Scientist: How does a nanobody grip a helical surface where lysines and arginines surround a few hydrophobic side chains? The target is splicing factor, arginine/serine-rich 19-like, from Hydra vulgaris.

The target sequence is: MKERSENMGSSKPKSTDYLMRRAKVEEQMKRVLKVYFKNREITKEEYKNILKKAVPQVTLSDSPIIPAKIQSLMTKFVRKCKGQRLREDKKSTKTATKTATKTKKEFAEQQR

The starting nanobody is: EVQLVESGGGLVQAGGSLRLSCVASGITISDDVLAWYRQPPGNERDWVATIFDEITFYADSVKGRFTVSRDNAKNTLYLQMNSLEPEDTATYYCWDIMDDIWGQGTLVTVSS

Colleague: It has to cover the greasy parts while giving the charges partners or water. All structures and binding outcomes here are computed predictions, and none has been measured. Numbering runs sequentially along each chain, without an antibody scheme, and mutations are always in the binder.

Scientist: What do D31Q in CDR1 and Y58S in CDR2 do?

Colleague: They are predicted to be tolerated, with no real gain, so the starting design remains the current lead. Position 31 only grazes target K76 either way, and position 58 stays at the fringe near target S61.

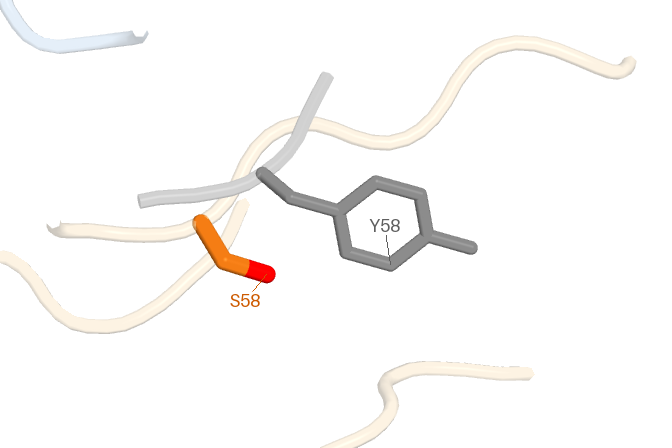
Y58S, with no target residue near enough to draw; close-ups show old side chains in gray, new ones in orange and target residues in blue. Dashes in these pictures mark polar contacts in a single prediction; the text follows the consensus of the predictions, so the two can differ.

Scientist: And D32E, in CDR1?

Colleague: It is predicted to strengthen binding and becomes the current lead. Glutamate keeps the salt bridge to target K80, while the backbone of binder D31 gains a hydrogen bond to target K76. The extra methylene may let the loop settle without giving up the charge pair.

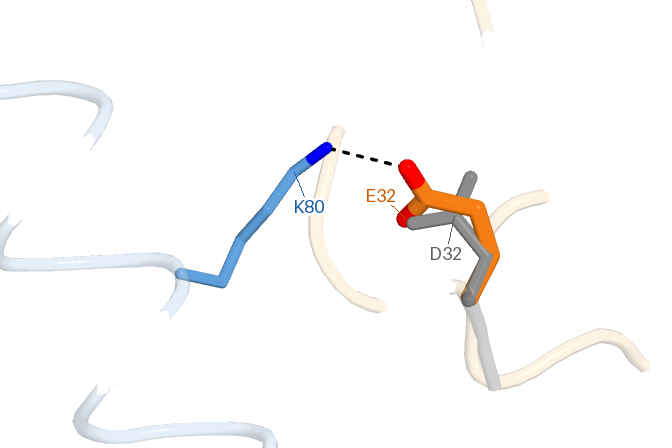
D32E beside target K80.

Scientist: What about M98D with D99Y, in CDR3?

Colleague: The pair scores far below the current lead. M98 lay against target K76, F77 and K80, while D99 paired with K80 and hydrogen-bonded to Q84. No reliable pose emerges. Putting charge on a hydrophobic patch or losing the salt bridge could each be responsible.

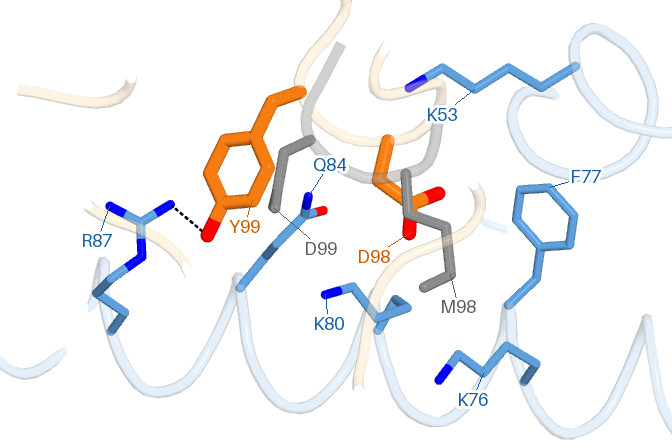
M98D and D99Y with target K76, F77, K80 and Q84.

Scientist: How does D31Q fare with D53W, in CDR2?

Colleague: That is predicted to be severely damaging, and the docking becomes uncertain. Binder D53 formed a salt bridge with target K76, which tryptophan cannot replace. Since D31Q was tolerated in an earlier pair, D53W is the likelier cause.

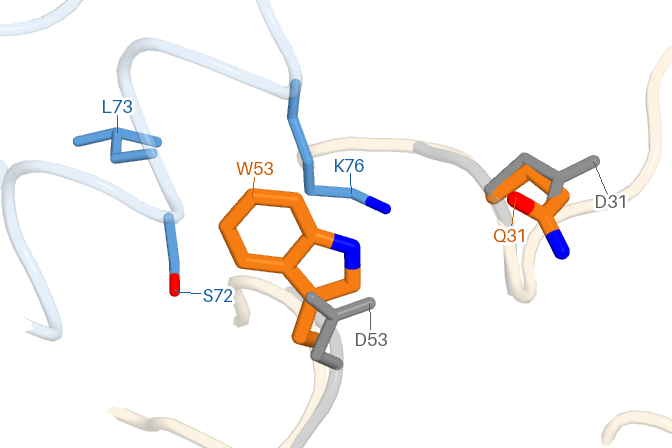
D53W and D31Q, laid onto the earlier pose, with target S72, L73 and K76.

Scientist: Suppose the trial is F52Y with D53P?

Colleague: It comes out far behind in the prediction, with no dependable placement. F52 covered target S72, L73 and K76. Tyrosine adds a hydroxyl there, while proline removes the neighbouring acid and constrains CDR2. Their effects cannot be separated.

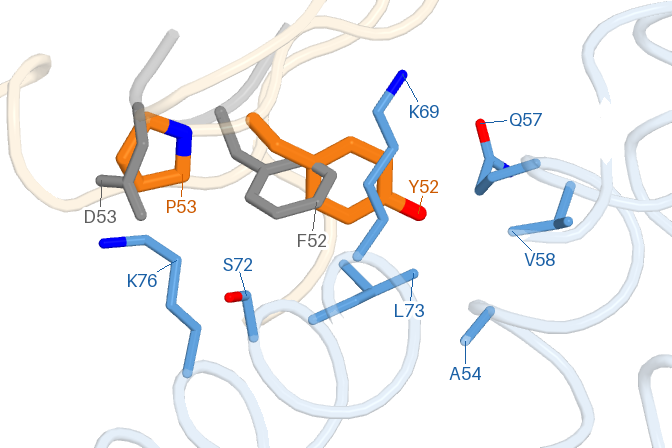
F52Y and D53P, laid onto the earlier pose, near target S72, L73 and K76.

Scientist: What happens with I97Q, in CDR3?

Colleague: It is predicted to weaken binding. Isoleucine nestled against target K53, Q57 and F77. Glutamine keeps the backbone hydrogen bond to K53 and the F77 contact, and hydrogen-bonds to Q57. Binder W47 and W95 gain contacts too, but apparently none of this repays the lost hydrophobic fit.

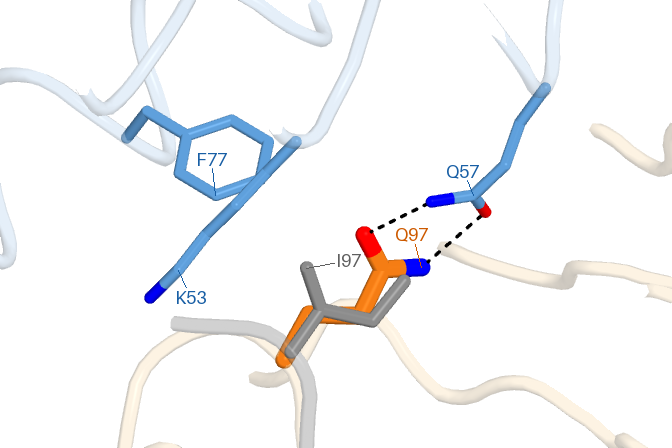
I97Q among target K53, Q57 and F77.

Scientist: And F57L in CDR2, together with M98L?

Colleague: This scores above the current lead and replaces it. L57 keeps target V58 and S61 but releases S63 and K69, while L98 covers K76, F77 and K80 as methionine did. Hydrogen bonds appear from binder Y37 to target Q57 and from binder D53 to target S72. The leucines may seat the binder better, though neither can be credited alone.

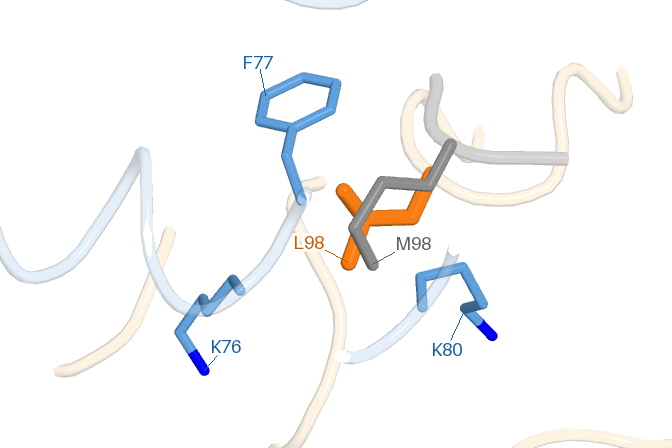
M98L against target K76, F77 and K80.

Scientist: What of I55Y in CDR2 with I97R?

Colleague: They are predicted to weaken binding sharply, leaving no trustworthy pose. I55 rested on target K69, and I97 on K53, Q57 and F77. Arginine would bring positive charge beside a lysine, a plausible penalty, though the bulkier tyrosine may contribute.

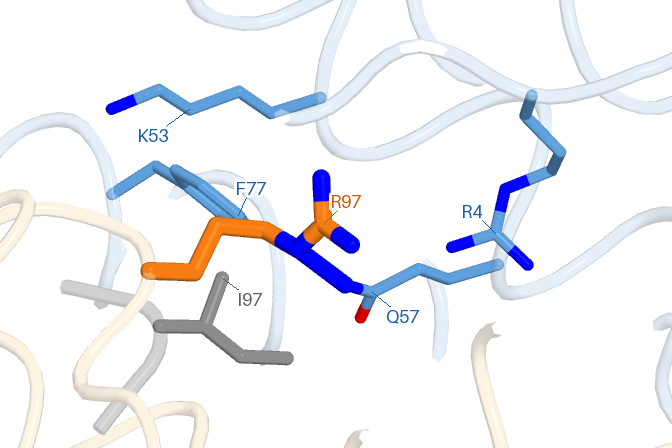
I97R with target R4, K53, Q57 and F77.

Scientist: Does S30E, in CDR1, change anything?

Colleague: It comes out level in the prediction and is not kept. Serine and glutamate both merely brush target K76. An added acid probably needs a well-placed partner to help, even on a basic surface.

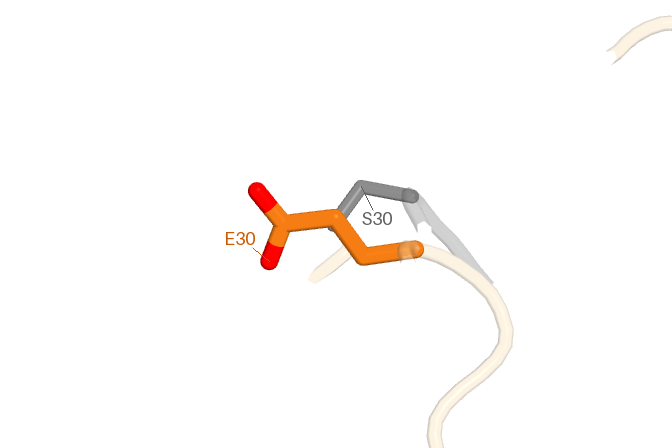
S30E, with no target residue close enough to draw.

Scientist: How about V33F in CDR1 with A59L in CDR2?

Colleague: The combination is predicted to be very damaging, and no convincing complex forms. V33 was tucked against target L73 and K76, while A59 hardly reached target L60. Both side chains grow, so crowding is a reasonable guess.

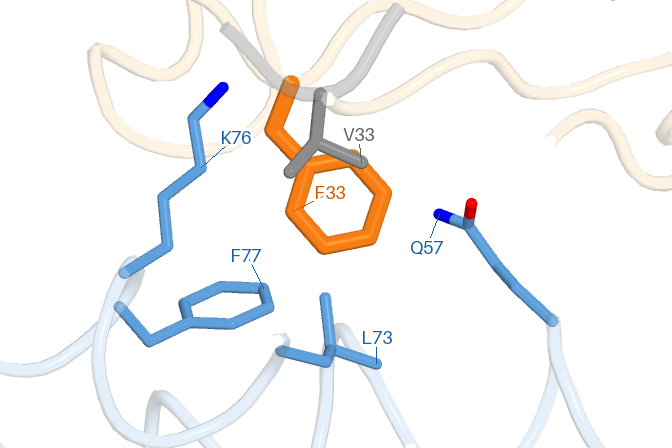
V33F near target Q57, L73, K76 and F77.

Scientist: And D31N alone?

Colleague: It is predicted to be tolerated, without displacing the current lead. The backbone hydrogen bond to target K76 fades to a glancing contact, suggesting that neither it nor the charge at 31 matters much in this pose.

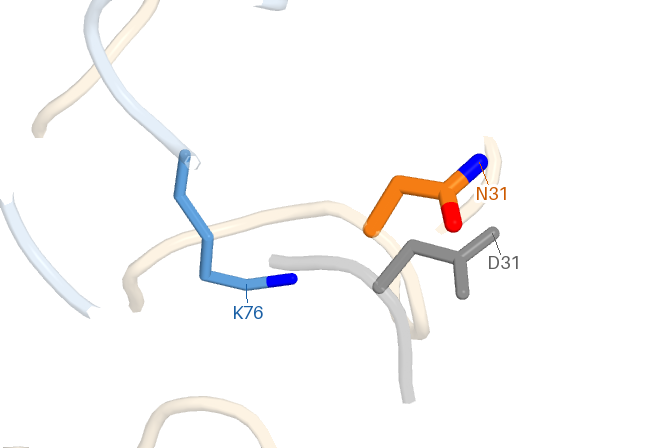
D31N beside target K76.

Scientist: What do S30P and Y58K do together?

Colleague: They score about even with the current lead, which stays. Proline loses a faint contact with target K76, and lysine skims target S61 and D62 as tyrosine did. Both positions look peripheral here.

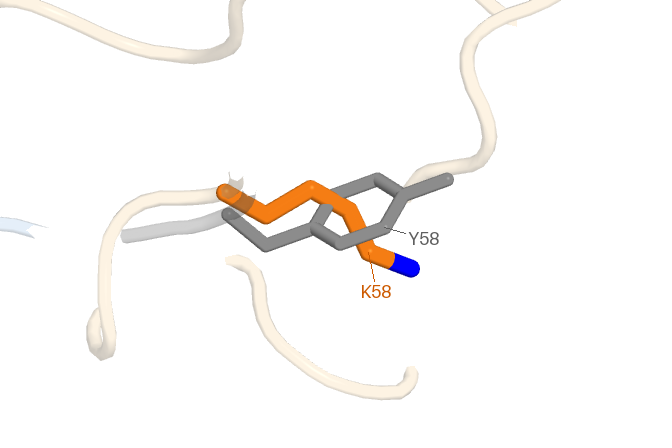
Y58K, with no target residue within drawing distance.

Scientist: What does F52I do?

Colleague: It comes out ahead in the prediction and becomes the current lead. Phenylalanine lay on target L73 and K76, whereas isoleucine meets K76, F77 and K80 as the pose shifts. Binder V33 moves from target L73 to F77, and binder E32 trades target K80 for R87. The backbone of binder S30 now hydrogen-bonds to K80, while that of D31 releases K76. The smaller side chain may allow a better fit around F77.

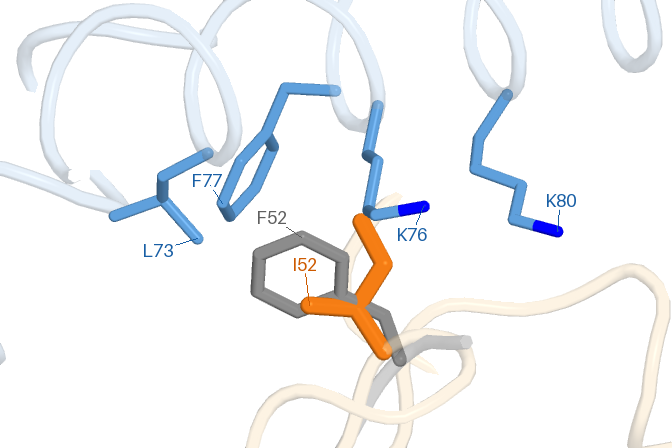
F52I with target L73, K76, F77 and K80, the old binder laid onto the new pose.

Scientist: What about V33Y with L98W?

Colleague: They score far below the current lead. V33 sat on target F77 and K80, and L98 on K80 and C81. Y33 adds a hydrogen bond to the backbone of target K76, and W98 spreads from target I50 to Q84. But the pose moves: binder E32 swaps R87 for K80, and binder S30 and I52 lose K80. The large rings may displace a better arrangement despite touching more.

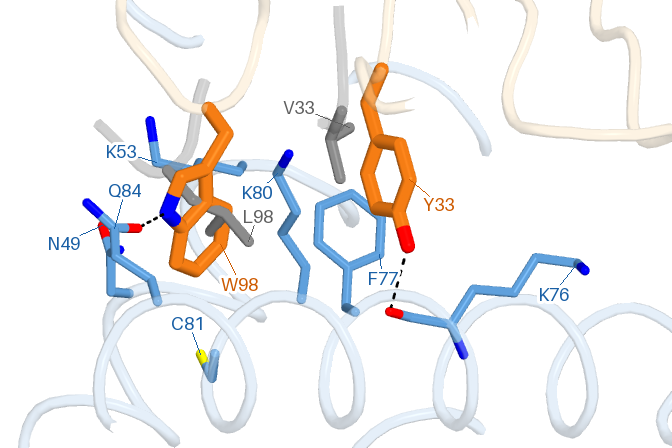
L98W and V33Y with target K53, K76, F77, K80, C81 and Q84.

Scientist: And D31Y with L57I?

Colleague: Predicted binding weakens greatly. Both old residues made only faint contacts. Y31 just grazes target K76, and I57 settles on target L60 and S61. The pose shifts, with binder E32 returning from R87 to K80, V33 leaving F77 and S30 losing its K80 hydrogen bond. The contacts don't reveal which mutation drives this.

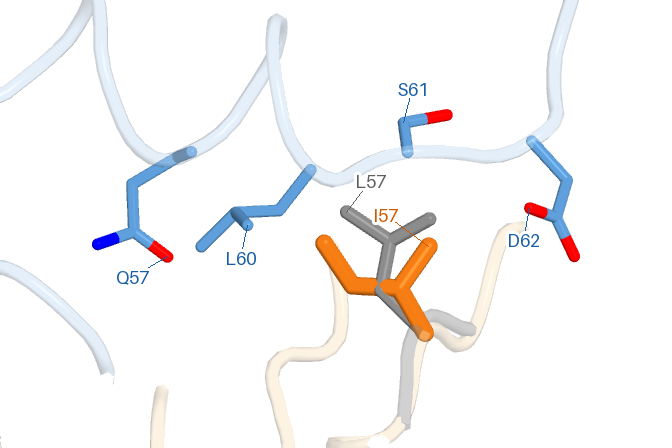
L57I near target Q57, L60, S61 and D62, the old binder laid onto the new pose.

Scientist: How do T50I in CDR2 and D99Y fare?

Colleague: They come out far behind in the prediction, without a credible pose. Binder T50 hydrogen-bonded to target Q57, which isoleucine's side chain cannot do, and D99 to target Q84. D99Y has now appeared in two damaging pairs, making it suspect, though it is never isolated.

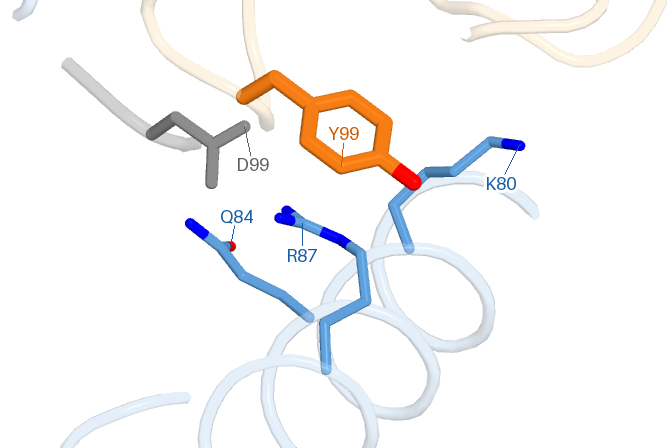
D99Y near target K80, Q84 and R87.

Scientist: What about I97V with D99N?

Colleague: The pair is predicted to be advantageous and becomes the current lead. Valine keeps both the packing and the backbone hydrogen bond with target K53, and asparagine keeps the hydrogen bond to Q84. Position 99 apparently needs no charge in this pose, but the unchanged contacts don't explain the gain.

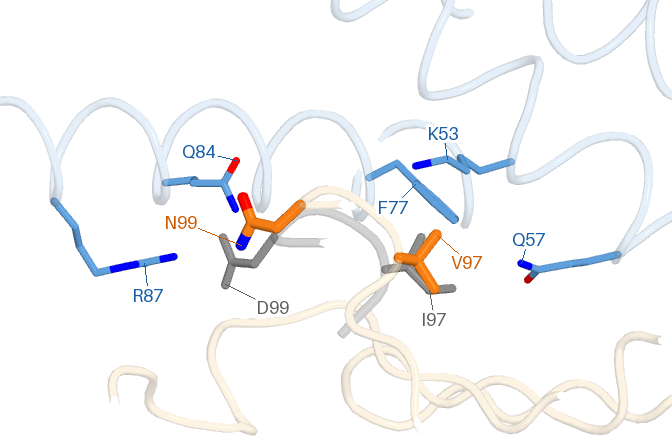
I97V and D99N with target K53, Q57, F77, Q84 and R87.

Scientist: And I52L with Y58N?

Colleague: They are predicted to be tolerated but no better, so they are not kept. Leucine holds target K76 and F77 while losing K80, and the formerly marginal position 58 gains a backbone hydrogen bond with target D62. The effects may be small or may cancel.

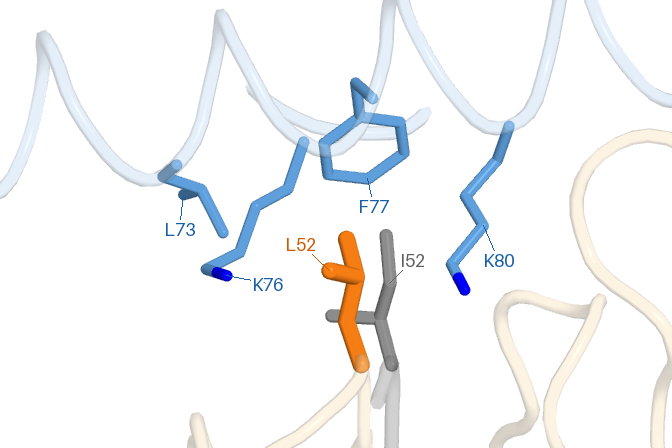
I52L among target L73, K76, F77 and K80.

Scientist: Which design is best overall?

Colleague: The one carrying D32E, F52I, F57L, I97V, M98L and D99N. It scores far above the start, with a confidently predicted interface.

Its sequence is: EVQLVESGGGLVQAGGSLRLSCVASGITISDEVLAWYRQPPGNERDWVATIIDEITLYADSVKGRFTVSRDNAKNTLYLQMNSLEPEDTATYYCWDVLNDIWGQGTLVTVSS

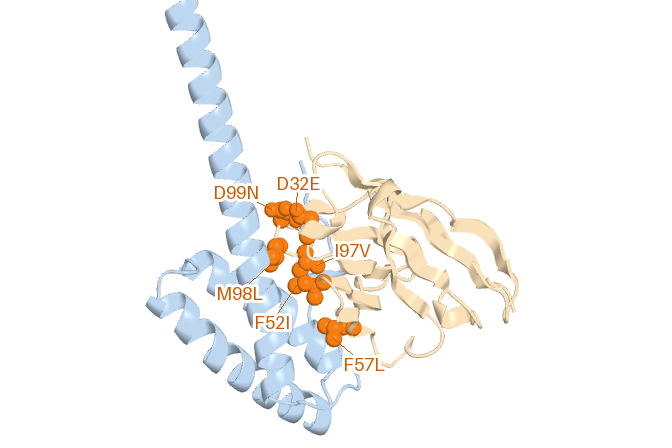
The final complex, with the target pale blue, the binder pale orange and side chains that differ from the start as orange spheres.

Scientist: So what does this target want from a binder?

Colleague: The predictions favor modest aliphatic side chains at the centre. Binder V33, I52 and L98 cover target F77 and the hydrocarbon stem of K80, while binder V97 rests on target K53. Acids belong where they find partners: binder D31 and E32 with target R87, binder D53 with target K76, R79 and K80, and binder E54 with K76. Small polar residues supply hydrogen bonds, binder T50 to target Q57 and N99 to Q84. Positions 30 and 58 accepted varied side chains in the poses where they were changed.

The predictions disfavor glutamine at 97. Less certainly, since these mutations came in pairs, they argue against large aromatics at 33, 98 or 99, charge at 97 or 98, and losing the acid at 53 or the hydroxyl at 50.